The chemical problem at this site on an RNase H type-1 domain-containing protein is that greasy and polar groups lie side by side. Its helices and neighbouring strands expose leucine, isoleucine and tyrosine among lysines, glutamates and amides, so a binder has to cover nonpolar surface while leaving the polar groups either a partner or access to water.

The target sequence is: MPDFYIDGQSLGNQQRGQPRRAKIAVAFKEKPTSGFELHWEEIGDRTNNEAEYYALIKALNMIQEKWPELGAAATRKGVEPIKIYSDSLLIVNQVKGVYEVTDSRLRQLCDTTRSLMKKLGSVKLEWVQREGNYAGQWLEERWKGGKVEVVNDGQPGEVVAKV

The starting binder, a 124-residue nanobody, is: EVQLVESGGGLVQPGGSLRLSCAASGFTINYSLSIGWVRRAPGKGEELVARISTALRRTSYADSVKGRFTISADISKNTAYLQMNSLRVEDTAVYYCAKSNHVSATSAVDYQYWGQGTLVTVSS

Computed backbone of the complex, before any changes:
Amino acid sequence: MPDFYIDGQSLGNQQRGQPRRAKIAVAFKEKPTSGFELHWEEIGDRTNNEAEYYALIKALNMIQEKWPELGAAATRKGVEPIKIYSDSLLIVNQVKGVYEVTDSRLRQLCDTTRSLMKKLGSVKLEWVQREGNYAGQWLEERWKGGKVEVVNDGQPGEVVAKV
Amino acid sequence: EVQLVESGGGLVQPGGSLRLSCAASGFTINYSLSIGWVRRAPGKGEELVARISTALRRTSYADSVKGRFTISADISKNTAYLQMNSLRVEDTAVYYCAKSNHVSATSAVDYQYWGQGTLVTVSS
């Protein structure tokens, strides 16, 4: 089964009312012999913790699209789940129920995450140290993952008509 | 496999209303990042008129339809809807349901999965 790496970070303008500029990345291999496929996008004014959850939800949506049989397949002995790696101990422990979630925005994101993971069935969220998180390596310009296909999924804006 | 099937198009008089449906399969629309309605009128480009992210609890509308159109989803039927009220002749177009895995889907080019479209004609 493929492994996923996620990272979200909020950069820059944290002065008085300035919008934050958050980015997310999701990195995975479709097959063990493949290079990485990496999707990144800017997501606008979001905190670090919100960005981490957005990256996780993006990864779960991609899994639903690419491995729809996961939810229909019987969970049988010897079937390994898709693993999603995050270097955020906070979101990993919030999702696992080890930490209480008191912020209402993070609680909604955590509830969404848990519900989607339950629906998919064979997905696990695991902590990884920062040095081993390929998504974070990309976002911080320290990539060590070898061959990669990078897809920029865009940046925030309004729904507008094209002329 | 992701599939989107639109229905509910037809002929309607100016000032009328119409409800489009988008039946989804191969994924659940609950917790989706972006489901959108894109329209294409003759001689014009594609316009994203409405989108919903059920995962992020957000909706957005093009200025051309704001206040007249409402996007929604029925989780139990795995179906998204576009309620179109106060229809005008310029709303005449083929309407497509589309799905994106982008958090920040803002235009038609951001959408990866498309339905076949349903024709809406507004004329007297």
């Amino acid at each position: 089964m493929p492994d996923f790496y996620i990272d979200g970070q909020s950069l820059g303008n944290q002065q008085r009312g300035q919008p934050r500029r958050a980015k997310i990345a999701v990195a995975f291999k479709e097959k063990p012999t493949s290079g990485f496929e990496l999707h990144w996008e800017e997501i606008g004014d979001r905190t670090n913790n919100e960005a981490e959850y957005y990256a996780l939800i993006k990864a779960l949506n991609m899994i639903q699209e690419k491995w729809p049989e996961l939810g229909a397949a019987a969970t049988r002995k010897g079937v390994e789940p898709i693993k999603i790696y995050s270097d955020s101990l906070l979101i990993v422990n919030q999702v696992k129920g080890v930490y209480e979630v008191t912020d209402s925005r993070l609680r909604q994101l955590c509830d969404t995450t848990r519900s989607l993971m339950k629906k998919l069935g064979s997905v696990k969220l695991e902590w990884v140290q920062r040095e081993g998180n390929y998504a974070g390596q990309w976002l911080e310009e320290r990539w060590k993952g070898g061959k990669v296909e990078v897809v920029n999924d865009g940046q925030p804006g309004e729904v507008v008509a094209k002329v | 496999e992701v599939q989107l099937v639109e229905s509910g198009g037809g002929l309607v008089q100016p000032g009328g209303s119409l409800r489009l449906s988008c039946a989804a399969s191969g994924f659940t629309i609950n917790y989706s990042l972006s489901i959108g309605w894109v329209r294409r009128a003759p001689g014009k480009g594609e316009e994203l008129v409405a989108r919903i992210s059920t995962a992020l609890r957000r909706t957005s509308y093009a200025d051309s339809v704001k206040g007249r159109f409402t996007i929604s989803a029925d989780i139990s039927k795995n179906t998204a809807y576009l309620q179109m009220n106060s229809l005008r002749v310029e709303d005449t177009a083929v309407y497509y349901c589309a799905k994106s895995n982008h958090v920040s889907a803002t235009s038609a080019v951001d959408y990866q999965y498309w339905g076949q479209g349903t024709l809406v004609t507004v004329s007297s």

Every structure and outcome here comes from computation, with no experimental measurement behind it. Numbering runs sequentially along each chain and follows no antibody scheme. Each variant is made from, and compared with, the best design so far, which I call the working design.

The first variant, S32N/R51Y, scores far below the start. Binder S32 in CDR1 only grazes target N61, and R51 in CDR2 only grazes target V159. The variant cannot be placed reliably on the target, and those slight contacts don't explain why.

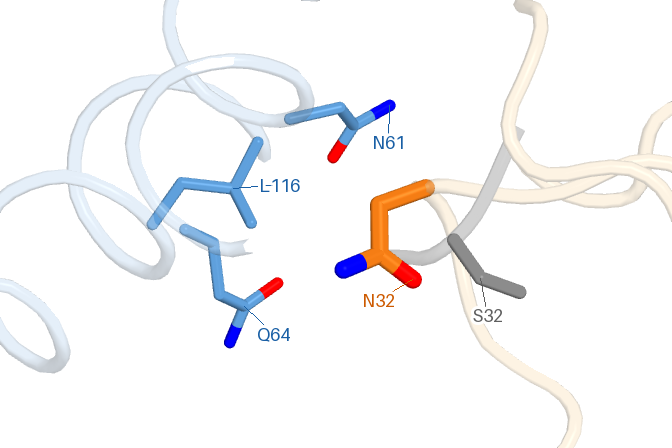
S32N beside target N61, Q64 and L116, with the old side chain in gray, the new one in orange and target residues in blue. Dashes in these pictures mark polar contacts in a single prediction; some don't hold up in repeat predictions, and the text doesn't count them.

T28Q/Y31H, both in CDR1, also scores far below the working design. Binder T28 rests against target K119, while Y31 lies on the helical residues S115 and L116, hydrogen bonding to S115 and, through its backbone, to N61. No dependable pose emerges. Histidine's smaller, more polar ring may cover that patch poorly, though T28Q could share the blame.

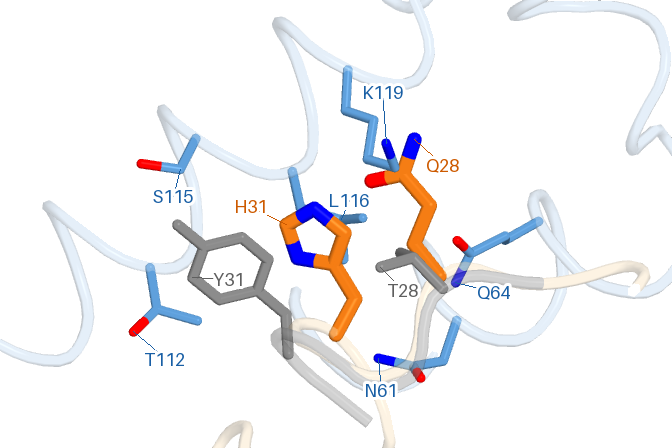
Y31H and T28Q laid onto the earlier pose, near target N61, S115, L116 and K119.

With L56F/Y113L, the score falls far below that of the start. Binder L56 in CDR2 contacts target Y54, and Y113 in CDR3 leans on target E65. One position gains an aromatic ring as the other loses one, and without a trustworthy model of the complex their effects can't be separated.

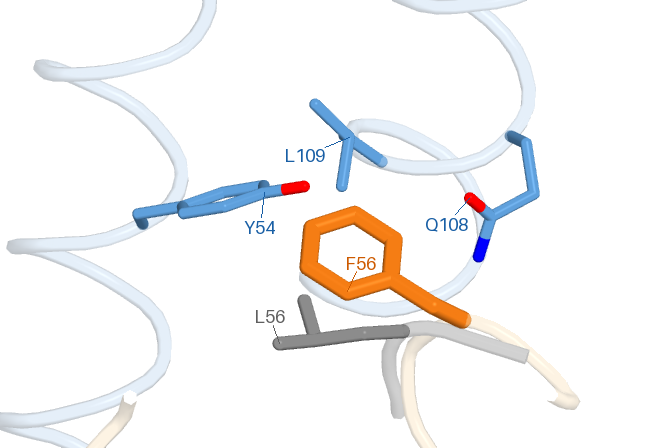
L56F superimposed on the earlier pose, with target Y54, Q108 and L109.

G26S/K99D scores far below the working design. Binder G26 in CDR1 has no stable contact, but K99 in CDR3 forms a salt bridge with target E65. The new binding mode is unresolved, although aspartate would plausibly turn that attraction into repulsion.

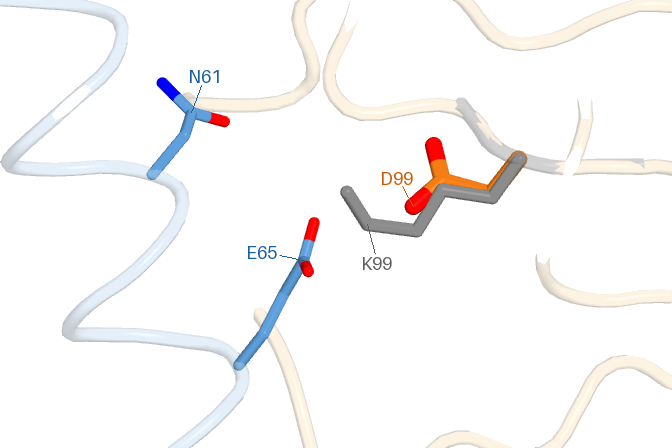
K99D laid onto the earlier pose, beside target N61 and E65.

Next, S32N/V103Q scores far below the start. Binder V103 in CDR3 nestles among target I24, E41, I43 and Y54, where strands meet a helix, and its backbone hydrogen bonds to E41. Burying a glutamine amide there is probably costly. However, the variant has no settled pose, and S32N is also in the first failed pair.

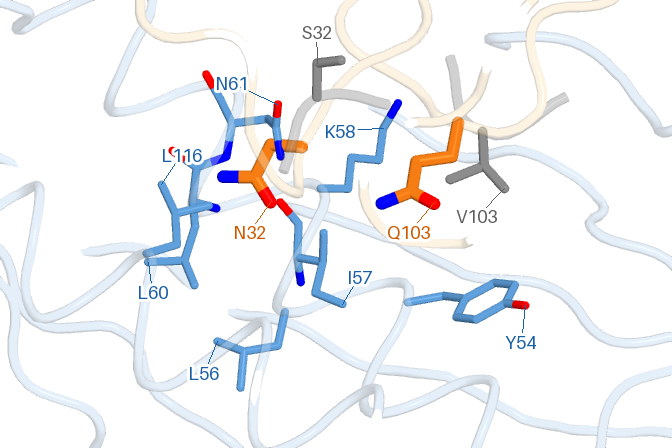
V103Q and S32N on the earlier pose, with target Y54, I57, K58 and N61.

S32W/L56Y likewise scores far below the working design. Tryptophan adds considerable bulk where serine brushes target N61, and tyrosine brings a ring and a hydroxyl to leucine's contact with target Y54. Crowding is a reasonable guess, with no reliable structure to confirm it.

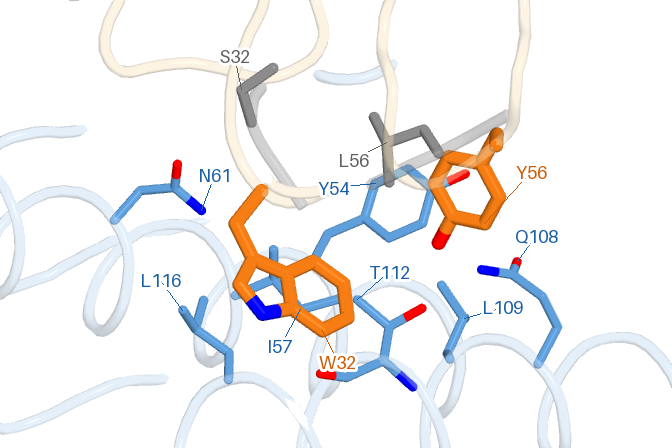
L56Y and S32W overlaid on the earlier pose, near target Y54, I57, N61 and L109.

R58T/S104I scores above the start and becomes the working design. Binder R58 in CDR2 sits close to target R46, positive against positive, whereas T58 is neutral and makes no lasting contact. In CDR3, I104 keeps serine's backbone hydrogen bond to target E41 and gains a nonpolar contact with I43, giving up a bond to the E42 backbone and contacts with Q155 and P156. The binder shifts, and its E47, L48 and T106 release target A161, V159 and G157, respectively. Relief of repulsion and better hydrophobic packing could each contribute.

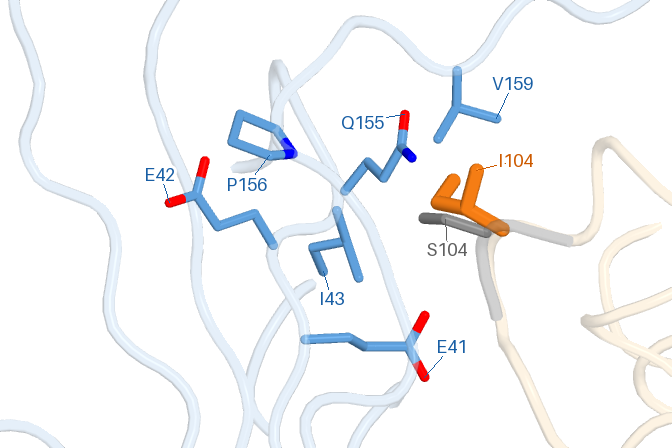
S104I with target E41, E42, I43, Q155 and P156.

On that background, L33Q/H102E scores far below the working design. Binder L33 in CDR1 lies against target I57, K58 and N61, and H102 in CDR3 hydrogen bonds to the side chain and backbone of target D153. No convincing pose results. Glutamate would face another acid, and glutamine would make a hydrophobic contact polar, so both are suspect.

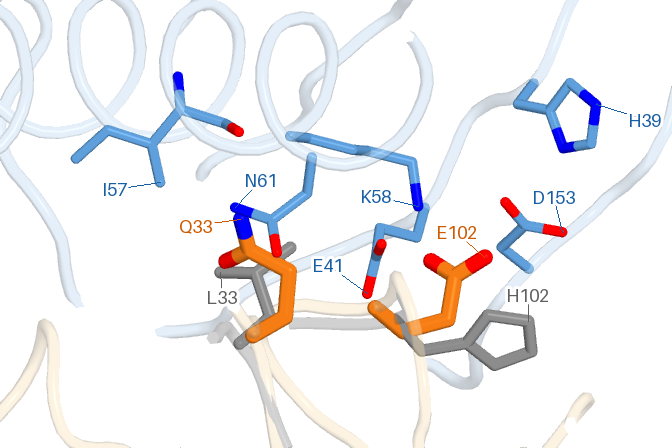
H102E and L33Q laid onto the earlier pose, with target I57, K58, N61 and D153.

The CDR2 pair L56F/R57S scores above the working design and is carried forward. Where leucine reaches only target Y54, F56 spans Y54, I57 and L109, a hydrophobic helical surface suited to a flat ring. S57 drops arginine's contact with target Q108. The pose moves again: the binder's A55 backbone bonds to target T112 and V103 reaches target K58, while T28 loses its bond to target Q64 and its contact with K119, and Y113 loses a bond to target E65. Since L56F also occurs in the failed L56F/Y113L, that result probably reflects Y113L or the different background.

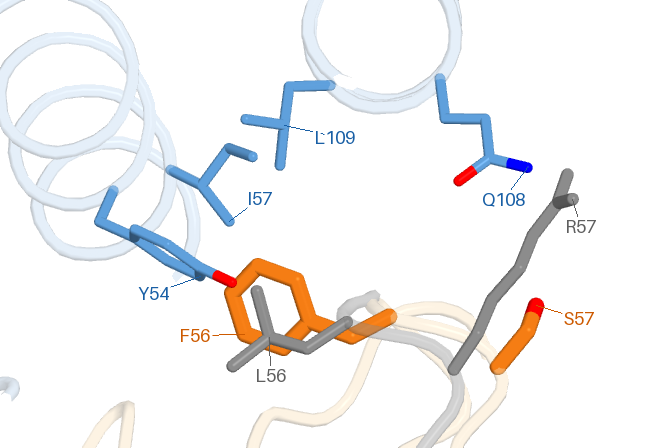
L56F and R57S with target Y54, I57, Q108 and L109.

Adding S34N/Q112D gives a score above the working design, so both substitutions stay. Binder position 34 in CDR1 has no persistent contact before or after, and D112 in CDR3 loses glutamine's hydrogen bond to the target D153 backbone. Elsewhere, the binder's N30 backbone gains a bond to target Q64, and H102 leaves target E41. The direct contacts don't explain the gain, which may come from a change in loop shape.

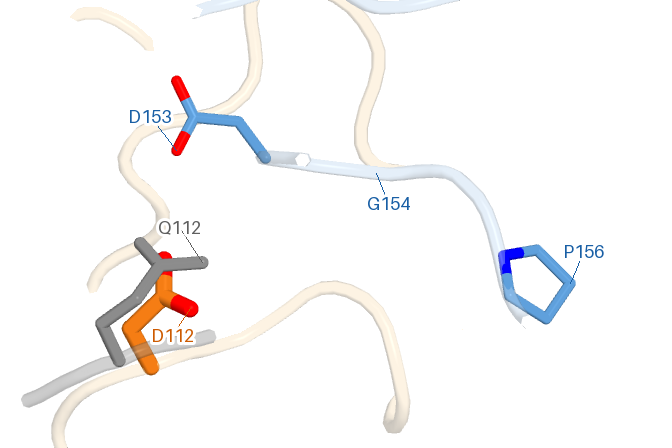
Q112D near target D153, G154 and P156.

F27Y/L33P scores far below this new working design. In CDR1, F27 just brushes target E65, and L33 rests on target N61. The variant's placement is uncertain. Proline restricts the backbone and removes its NH, which could distort the loop.

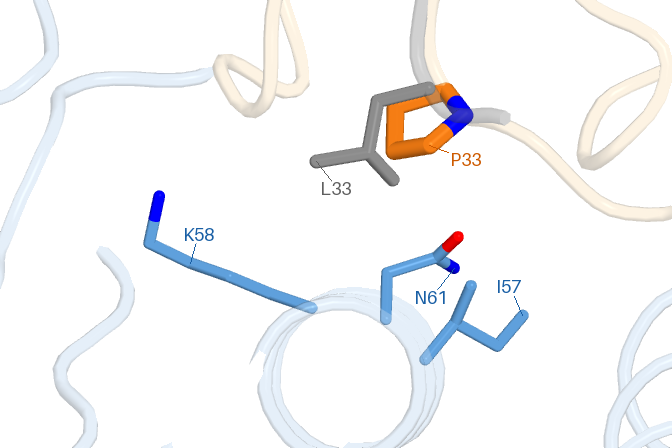
L33P beside target I57, K58 and N61.

For N30L/V103H, the score is again far below the working design. Binder N30 bonds to target Q64 through its backbone, which leucine could in principle preserve. V103 is enclosed by target I24, E41, I43, Y54 and K58, so a larger, polar histidine seems the likelier problem, though no firm pose is available to check.

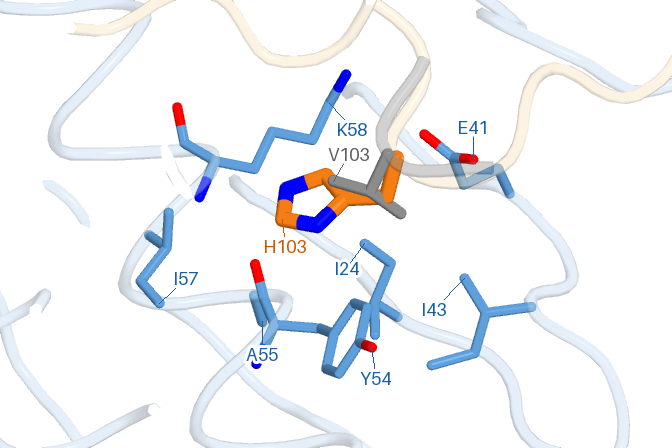
V103H on the earlier pose, among target I24, E41, I43, Y54 and K58.

S32E/N101W scores far below the working design. This variant does have a modelled pose: W101 in CDR3 keeps asparagine's backbone bond to target K58 and adds contacts with M62, E65 and K66, while E32 only skims target N61 and Q64. Binder Y31 and L33 gain hydrogen bonds to target S115 and N61, and N30 loses its bond to Q64. Added contacts need not help, perhaps because tryptophan screens charged groups from water or because the new glutamate lacks a partner.

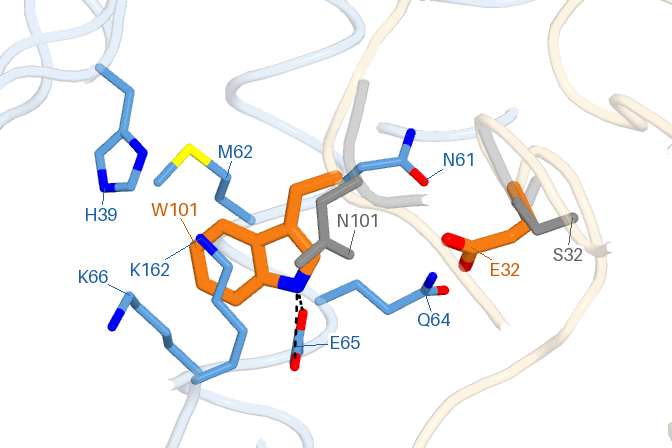
N101W and S32E with target N61, M62, Q64, E65 and K66.

T28H/S32L scores below the working design. H28 trades threonine's contact with target Q64 for one with K119, and L32, like serine, hardly reaches target N61. The bond from binder N30 to target Q64 disappears here too, which may account for part of the drop.

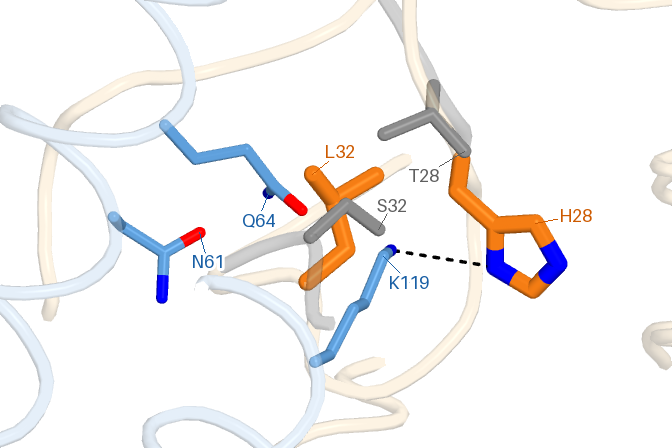
T28H and S32L near target N61, Q64 and K119.

Y31W/V103Y comes in far below the working design. Binder Y31 now covers target T112, S115, L116 and K119, and V103 occupies the hollow by target I24, I43 and Y54. Both substitutions enlarge side chains that are already well surrounded, so poor fit may be why no clear pose is found.

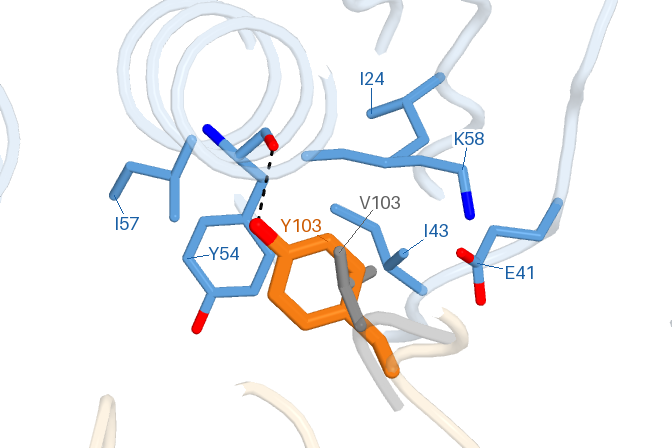
V103Y among target I24, E41, I43, Y54 and K58.

L33D/N101V also scores far below the working design. Aspartate puts a charge where leucine lies on target N61, and the branched valine could disturb the backbone that bonds to target K58. With the complex unresolved, both explanations remain inferences.

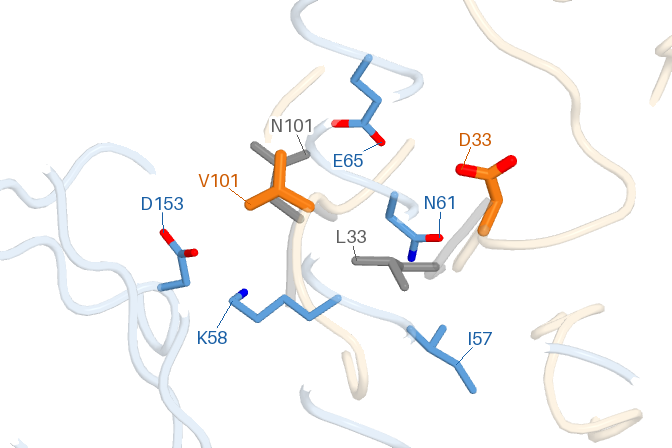
N101V and L33D with target I57, K58, N61 and E65.

L33P/I104S yields a score far below the working design. Proline again replaces the leucine on target N61, and serine removes the hydrophobic side chain on target I43. There is no reliable pose. Because the start docks with S104, proline looks the likelier cause.

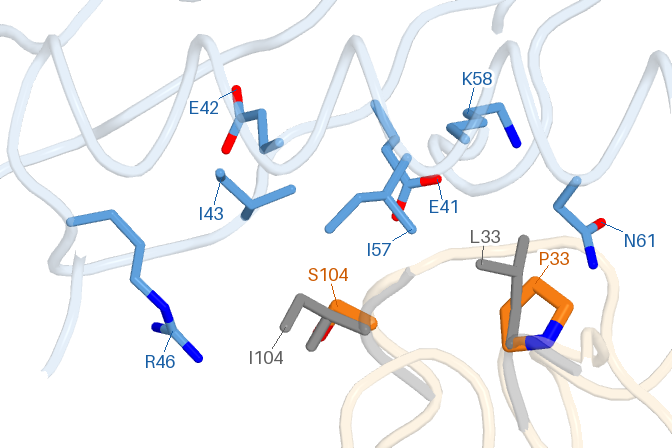
I104S and L33P laid onto the earlier pose, with target E41, I43, K58 and N61.

F56Y/I104Y scores far below the working design. Binder Y56 still contacts target Y54, I57 and L109, but brings a hydroxyl to a largely nonpolar patch. Y104 stays on target I43 yet loses the backbone bond to E41. Although binder N101 gains a bond to target E65, CDR1 loosens, with T28 and N30 leaving target Q64 and Y31 leaving K119. Either tyrosine could be responsible.

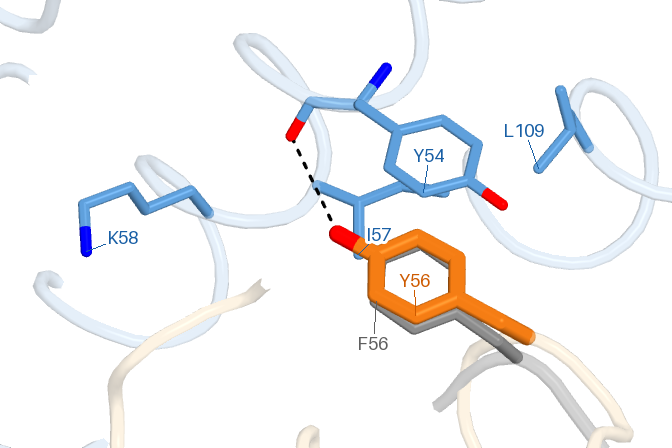
F56Y against target Y54, I57, K58 and L109.

The best design overall carries S34N/L56F/R57S/R58T/S104I/Q112D. It scores far above the start and has a confidently predicted interface.

Its sequence is: EVQLVESGGGLVQPGGSLRLSCAASGFTINYSLNIGWVRRAPGKGEELVARISTAFSTTSYADSVKGRFTISADISKNTAYLQMNSLRVEDTAVYYCAKSNHVIATSAVDYDYWGQGTLVTVSS

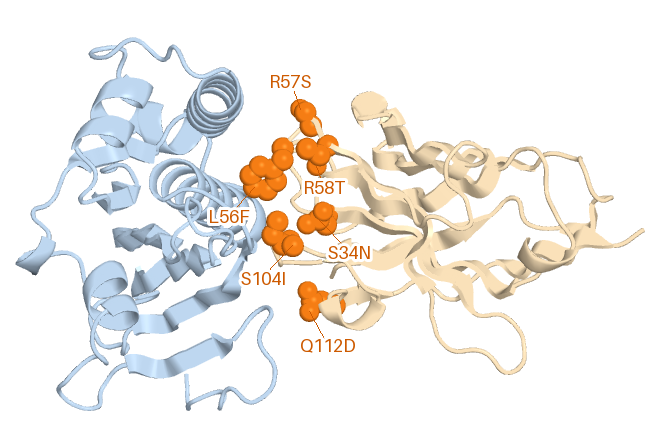
The whole final complex, with the target in pale blue, the binder in pale orange and side chains that differ from the start as orange spheres.

The predictions favor well-sized hydrophobic side chains framed by backbone hydrogen bonds. On the binder, that means a compact valine at 103 between the target's strands and helix, isoleucine at 104 on target I43, phenylalanine at 56 across target Y54, I57 and L109, tyrosine at 31 along the target helix from T112 to K119, and leucine at 33 on target N61. The binder backbone supplies bonds to target E41, K58, N61, Q64 and T112. Around these, the favored design keeps K99 opposite target E65, H102 against target D153, and a neutral residue at 58 in place of the arginine near target R46.

Since the substitutions all come in pairs, the warnings about single positions are provisional. The predictions disfavor variants with acids facing target E65 or D153, larger or polar residues at binder 103, proline or polar residues at 33, tyrosine at 56 or 104, and bigger side chains in place of S32.